The target is the UPF0235 protein KUV31_12465 from Erythrobacteraceae, or possibly one domain of it: MARIRQALPAASEIESLIDDRGQLKVRVTPGARTDDVSLVEGQLAVKTRAKPQDGAANEAVMAVVAKALGLAPSKVELLRGQTSRQKVLRITR

The starting design is a 63-residue minibinder: PTLYELFDEYIEKNGYEDLWDDFLEFLRENPDEAARLEALAEREDDTEFYRWIRDFIERARRQ

The two are predicted to dock like this:
Amino acid sequence: MARIRQALPAASEIESLIDDRGQLKVRVTPGARTDDVSLVEGQLAVKTRAKPQDGAANEAVMAVVAKALGLAPSKVELLRGQTSRQKVLRITR
Amino acid sequence: PTLYELFDEYIEKNGYEDLWDDFLEFLRENPDEAARLEALAEREDDTEFYRWIRDFIERARRQ
């Protein structure tokens, strides 16, 4: 059975996952065919075209999330998970 | 989907998240196999690719 992709999350759905300290947990798939954001079982899943071993994946993830939230790139920082697919971002509104 | 997307989806659904780094190391150390897996993913040949994933996980879980 082909995987059924959920509808693209609205910015408000992503914002509901941001905690009271401005932190957002994401699961990252590097090396994807397209950049993308989705919800999978209540977790934000981020796909990036950046390859997993070139170091650019972290920058790409922050840019994808900023775009999904309608924020300037400077509003999204990587707090934890520099070498992990489970990352924590800080969102500044 | 790419080979990264297919492997990622499989380990997420089946509880093998801890094998992601092993997968990347395998691809780096075995470039001919990496090319073959990329070709399988491009052709959407899921049967052989999932057989490979299952065998890979079984080997990685042995001590």
């Amino acid at each position: 059975m082909a995987r059924i992709r959920q509808a693209l999350p609205a910015a408000s759905e992503i914002e509901s996952l941001i905690d009271d300290r401005g932190q957002l947990k994401v699961r990252v798939t590097p090396g994807a065919r397209t950049d993308d954001v989705s919800l999978v079982e209540g977790q934000l899943a981020v796909k990036t075209r950046a390859k997993p071993q070139d170091g650019a994946a972290n920058e790409a993830v922050m840019a994808v999330v900023a775009k999904a939230l309608g924020l300037a790139p400077s509003k999204v920082e990587l707090l934890r998970g520099q070498t992990s697919r489970q990352k924590v971002l800080r969102i500044t509104r | 989907p790419t080979l990264y997307e297919l492997f990622d989806e499989y380990i997420e659904k089946n509880g093998y998240e801890d094998l992601w780094d092993d997968f990347l190391e395998f691809l780096r150390e075995n470039p001919d196999e990496a090319a073959r897996l990329e070709a399988l993913a491009e052709r959407e040949d899921d049967t052989e690719f999932y057989r490979w994933i299952r065998d890979f996980i079984e080997r990685a879980r042995r001590q």

The site combines the target's strand residues R27, T29, P30 and K47 with its loop residues G31, A32, R33, P52 and R85, offering positive charges, exposed backbone and nonpolar proline rings. The binder meets it mainly with its N-terminal loop and first two helices. Each candidate is compared with the baseline, the best design so far. All structures and binding effects here are inferred by computation, not measured.

What happens with Y4V and R28E, when the binder's Y4 in helix 1 rests against target G31 and P52, and its R28 in helix 2 has no steady partner? The candidate is predicted to bind far worse and has no reliable placement on the target. Losing the ring's contacts may be responsible, though this pair cannot separate the swaps.

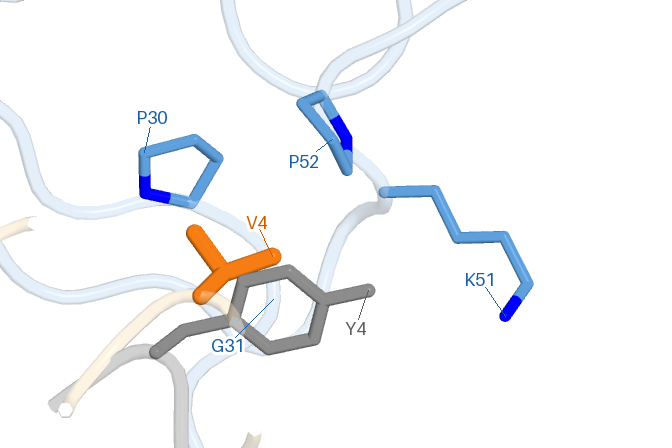
Y4V is shown with the old side chain in gray, the new one in orange, and target P30, G31, K51 and P52 in blue. Each close-up shows one of several predicted models, with close polar atoms joined by dashes; some don't hold up in repeat predictions, and the text doesn't count them.

How does E42D fare, shortening a helix 3 acid that forms a salt bridge with target R33? It is predicted to be tolerated, with no clear gain, so the baseline stays. D42 keeps the bridge and binder E12 gains one to target R27, suggesting that either acid can serve at position 42.

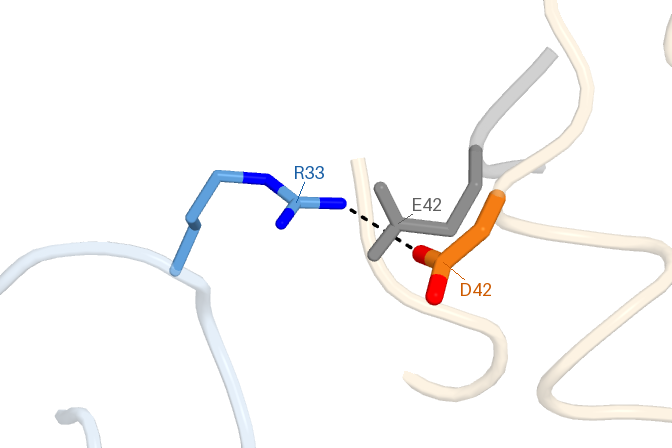
E42D is shown beside target R33.

What does Y4V do alone, taking the ring away from target G31 and P52? It is predicted to be very damaging, and no dependable complex emerges. In the starting design, the tyrosine apparently helps hold the binder in place.

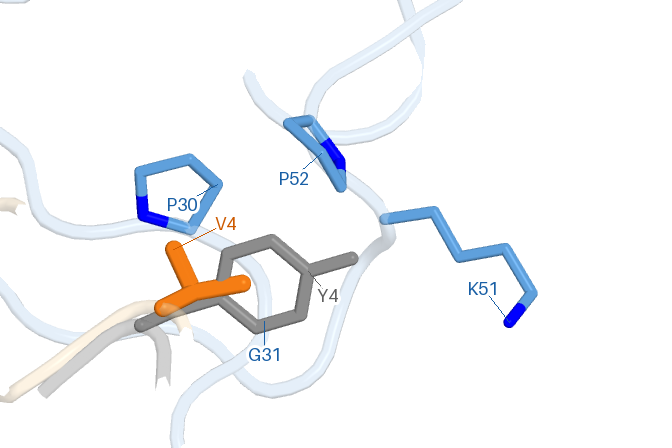
Y4V is shown with target P30, G31, K51 and P52.

What if T2D accompanies E42D? In the binder's opening loop, T2 hydrogen-bonds to the backbone of target G31 and lies against A32 and R33, the arginine that binder E42 pairs with. This candidate is far inferior by the score, with its docking uncertain. Since E42D alone is tolerated, suspicion falls on T2D, whose carboxylate cannot donate a hydrogen bond as a hydroxyl can.

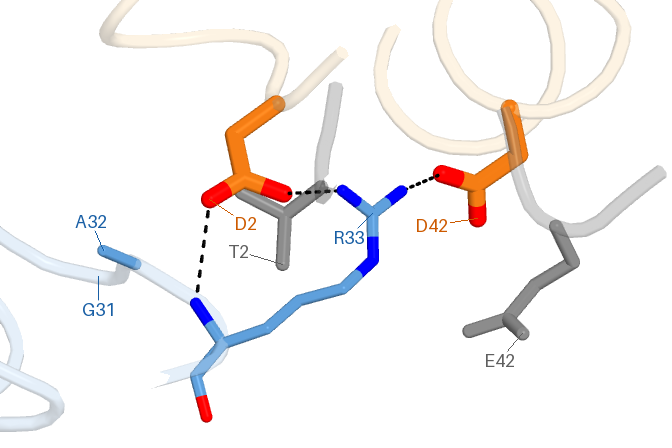
T2D and E42D appear with target G31, A32 and R33.

What comes of D8T and I11W in helix 1? Binder D8 forms salt bridges with target R27 and R85 and hydrogen-bonds to T29, while binder I11 only grazes R85. Predicted binding is much worse, with no settled arrangement. Removing an acid beside two arginines is a plausible cause, but so is the added bulk.

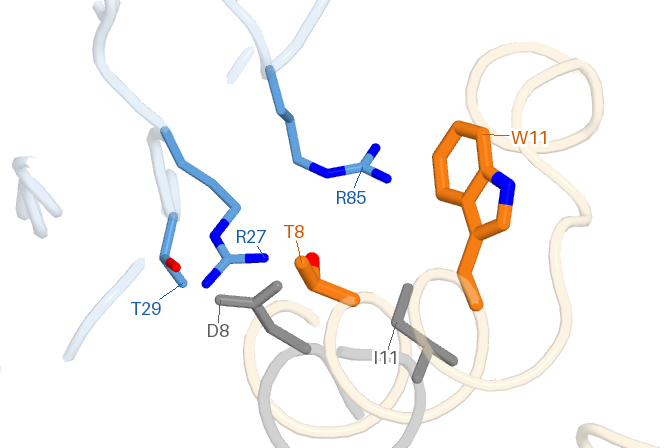
D8T and I11W appear with target R27, T29 and R85.

How much does E5D matter, given that this helix 1 glutamate touches target A32, hydrogen-bonds to the R33 backbone and pairs with K47? The swap is predicted to be severely damaging, and the binder cannot be placed with confidence. The charge is unchanged, so reach probably matters.

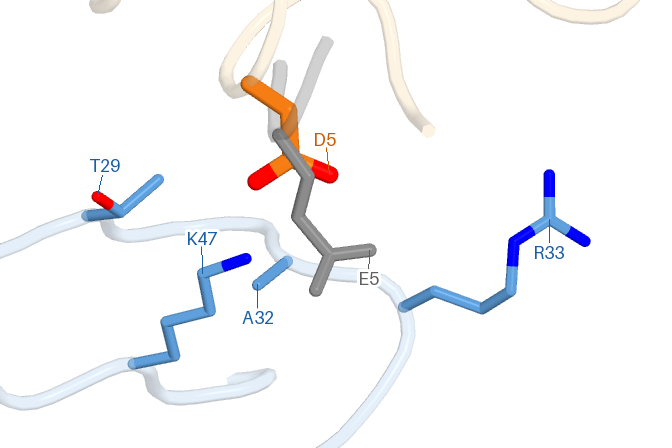
E5D is drawn with target T29, A32, R33 and K47.

What about T2V with R28Q, replacing the threonine that bonds to target G31 and an arginine with no lasting contact? The pair is predicted to bind far worse and yields no trustworthy pose. Valine has threonine's shape without its hydroxyl, which points to the lost hydrogen bond, although R28Q is not tested separately.

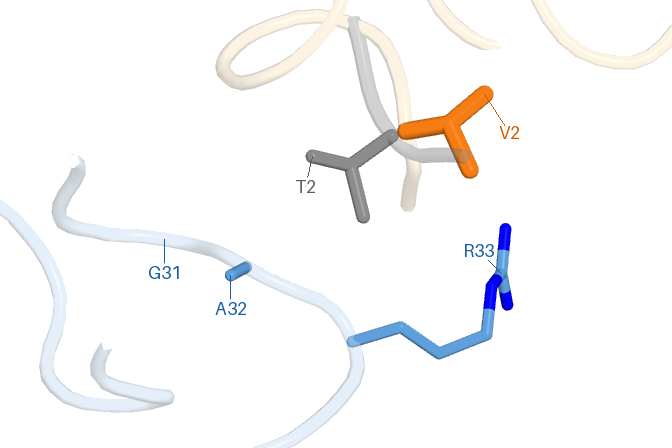
T2V is laid onto the earlier design's pose, beside target G31, A32 and R33.

How do W20F and R28E affect helix 2, where W20 sits against target P30 and R85 and binder R28 has no steady partner? The candidate is predicted to bind better and becomes the baseline. F20 keeps both contacts, and E28 stays unengaged. Binder D21 gains a hydrogen bond to target S84 and binder Y4 now packs against P30, while binder E12 loses target R27 and binder E17 loses its salt bridges. The smaller ring may let the helices settle differently, or the charge reversal may suit this positive site.

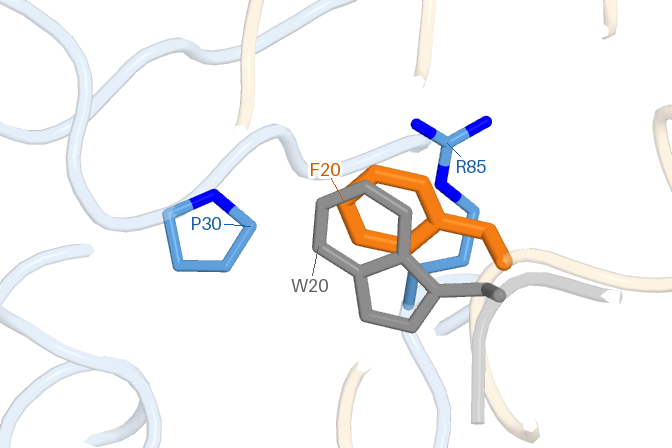
W20F is shown against target P30 and R85.

What does Y4V do in this setting, where the tyrosine contacts target P30, G31, K51 and P52? Here it is predicted to be advantageous, and it is carried forward. V4 only brushes target T29, P30 and G31, binder D8 loses its hydrogen bond to T29, and binder E28 nears the like-charged target D54. These contacts do not explain the gain, but the reversal shows that the swap's effect depends on W20F, R28E or both.

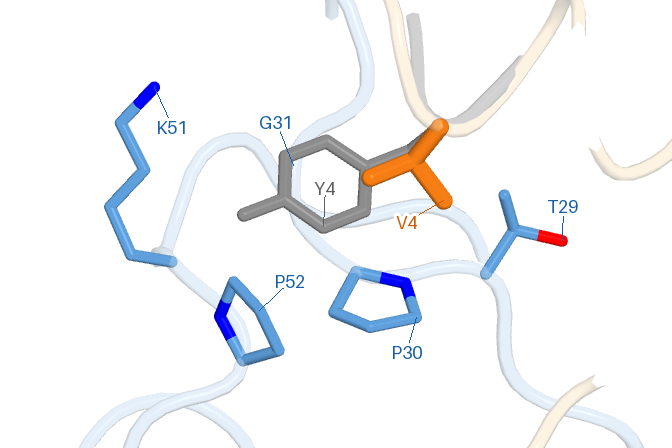
Y4V is shown among target T29, P30, G31, K51 and P52.

What follows from F20I, which puts a branched chain where the ring meets target P30 and R85? By the score it is far inferior, and its position on the target is unresolved. A flat aromatic face probably fits against proline and arginine in a way that isoleucine cannot.

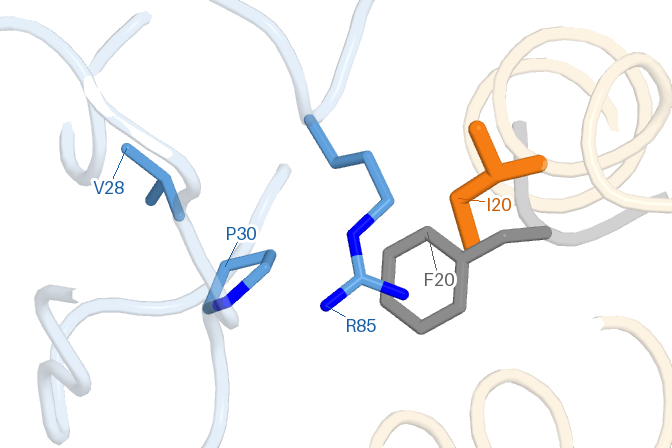
F20I is drawn with target V28, P30 and R85.

And L3N with V4Y in helix 1, where L3 has no steady contact and V4 lightly touches target T29, P30 and G31? The candidate is predicted to bind worse. N3 remains unengaged, Y4 lies against target P30, G31 and P52, and binder D8 regains its bond to T29. However, binder P1 loses its bond to target R33, and binder L24 loses contact with P30. The large ring may disturb its neighbours' fit in this background, though L3N could contribute.

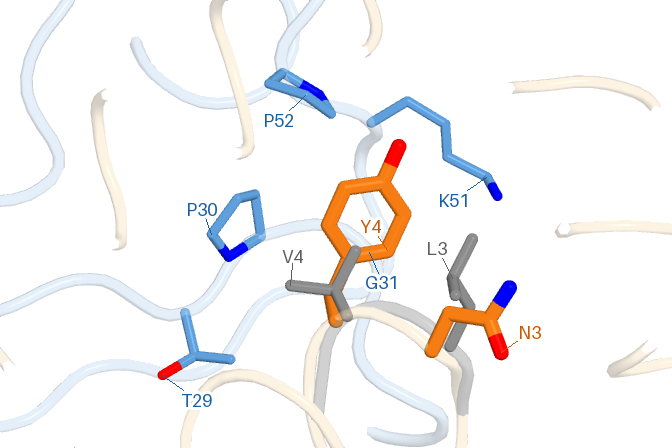
V4Y and L3N appear with target T29, P30, G31, K51 and P52.

What do the serines of T2S and D8S bring, when binder T2 bonds to the target's G31 backbone and binder D8 pairs with R27 and R85? Together they are predicted to be highly damaging, leaving no reliable complex. Serine preserves a hydroxyl at position 2 but removes the charge at position 8, making the latter the likelier cause.

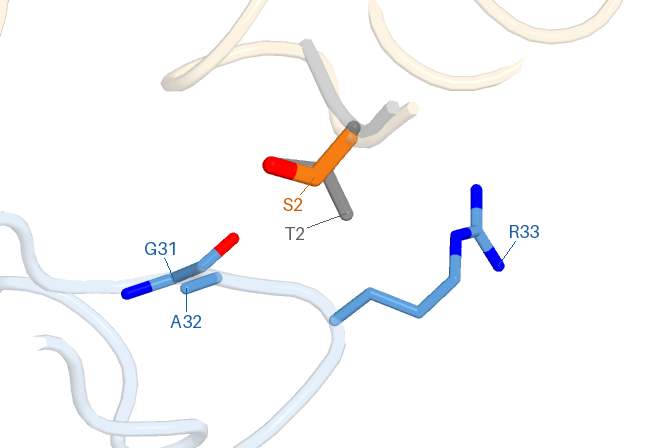
T2S is laid onto the earlier design's pose, near target G31, A32 and R33.

How does the binder respond to P1W and L24V? Its terminal P1 makes a backbone hydrogen bond to target R33, and its L24 in helix 2 rests on target P30 and P52. Binding is predicted to be far worse, with no clear docking. Valine may fall short of the prolines, or tryptophan may crowd the target loop.

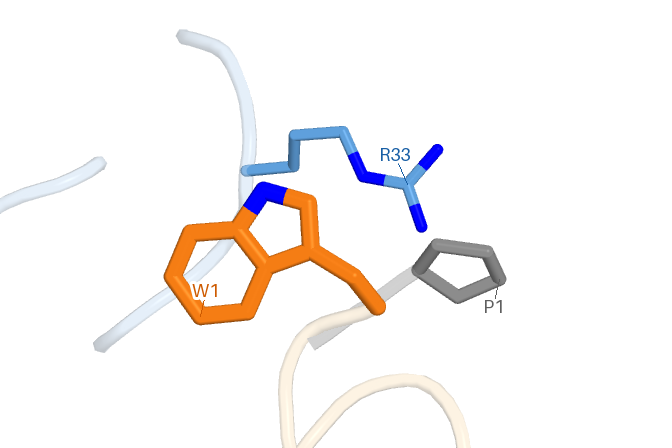
P1W is shown beside target R33.

Where do V4I and E25R lead, when V4 just skims target T29, P30 and G31, and E25 in the binder's helix 2 has no steady partner? The candidate is superior by the score and becomes the baseline. I4 packs against target P52, while R25 finds no lasting contact. Isoleucine plausibly adds reach without tyrosine's bulk, but neither swap is isolated.

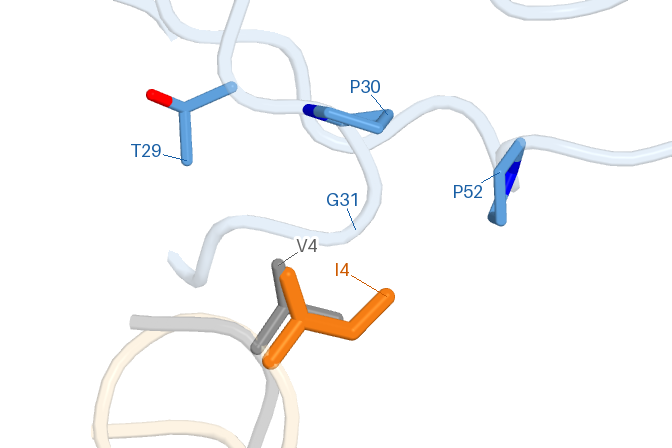
V4I is drawn with target T29, P30, G31 and P52.

What is the effect of P1Q and T2S, with P1 now grazing target R33, and T2 bonding to G31 and touching A32 and R33? The pair is predicted to bind about equally well, so the baseline is unchanged. Q1 still grazes R33, and S2 keeps the G31 bond and the R33 contact. The hydroxyl seems to matter more than threonine's methyl group.

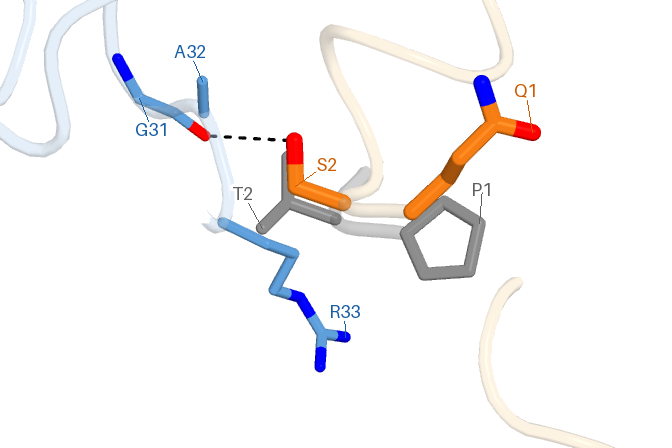
T2S and P1Q appear with target G31, A32 and R33.

What of D8A with F20W, when binder D8 pairs with target R85 and binder F20 lies against P30 and R85? The predicted damage is large, and no convincing pose remains. Tryptophan docks in the starting design, so the missing acid is the stronger suspect, although the larger ring may also fit poorly now.

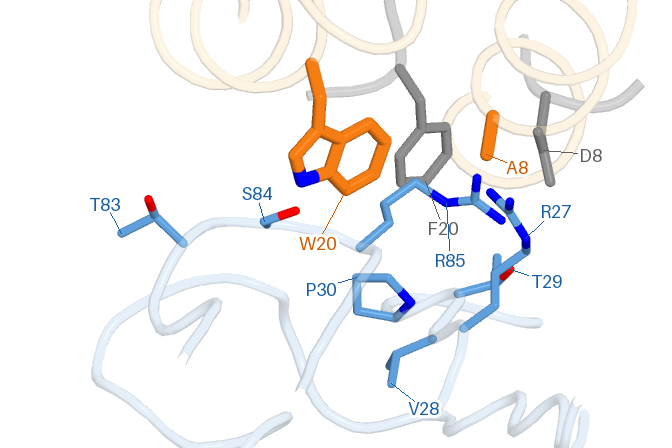
F20W and D8A are shown with target residues including R27, P30, S84 and R85.

How do T2Q and I4V fare, changing the threonine bonded to target G31 and the isoleucine resting on target P52? The result is far inferior by the score. Q2 still touches target A32 and R33 but lacks the G31 bond, and V4 only brushes P30. Both losses probably contribute, with glutamine perhaps too long to bond where a short hydroxyl does.

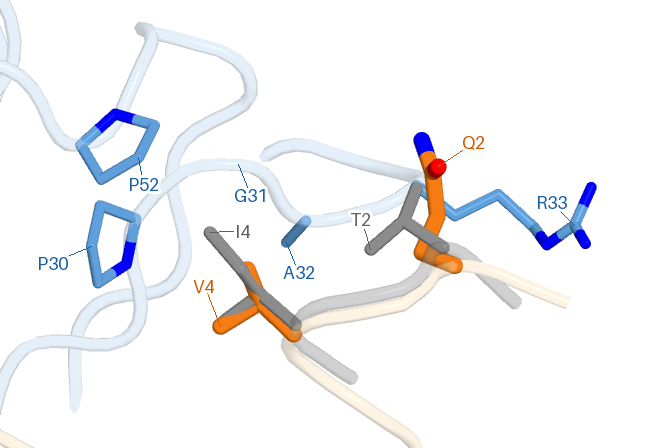
T2Q and I4V appear with target P30, G31, A32, R33 and P52.

What does E5W do where the glutamate touches target A32 and hydrogen-bonds to the R33 backbone? It is predicted to bind much worse, with no dependable placement. The bulky ring probably cannot replace a carboxylate as a partner for that backbone.

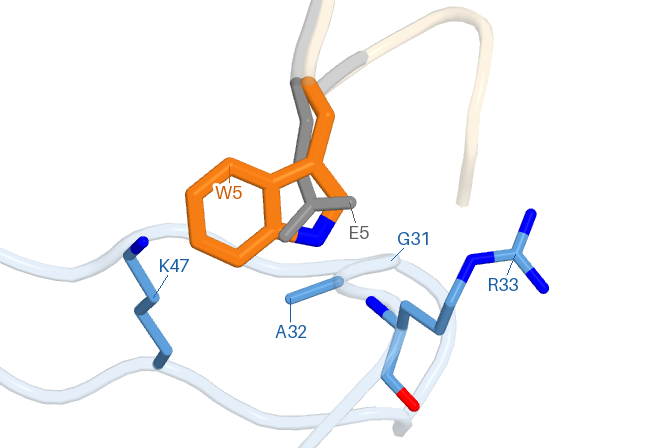
E5W is laid onto the earlier design's pose, with target G31, A32, R33 and K47.

The best design overall carries Y4I, W20F, E25R and R28E: PTLIELFDEYIEKNGYEDLFDDFLRFLEENPDEAARLEALAEREDDTEFYRWIRDFIERARRQ

It is predicted to bind far better than the start, and its interface is modelled with confidence.

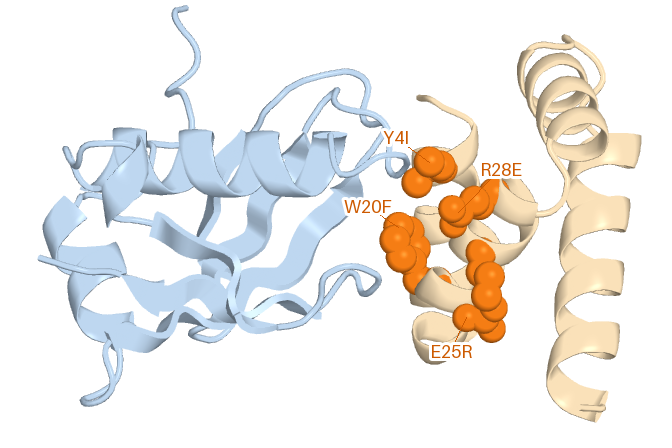
The whole final complex shows the target in pale blue and the binder in pale orange, with side chains that differ from the start as orange spheres.

Against this target, the predictions favor a small hydroxyl side chain at binder position 2 for the G31 backbone, a full-length glutamate at position 5 for the R33 backbone, and probably an acid at position 8 for R85. They favor an aromatic ring at position 20 against target P30 and R85, phenylalanine in the best design. Once binder F20 and E28 are present, a medium branched side chain suits position 4, with isoleucine reaching target P52. Binder D21 on target S84 and R85, L24 on the two prolines, and E28 on target Q53 complete the interface, though none is tested alone. The predictions argue against shortening or replacing the acid at position 5 and removing the ring at position 20, and, on the evidence of paired swaps, against losing the hydroxyl at position 2 or the charge at position 8.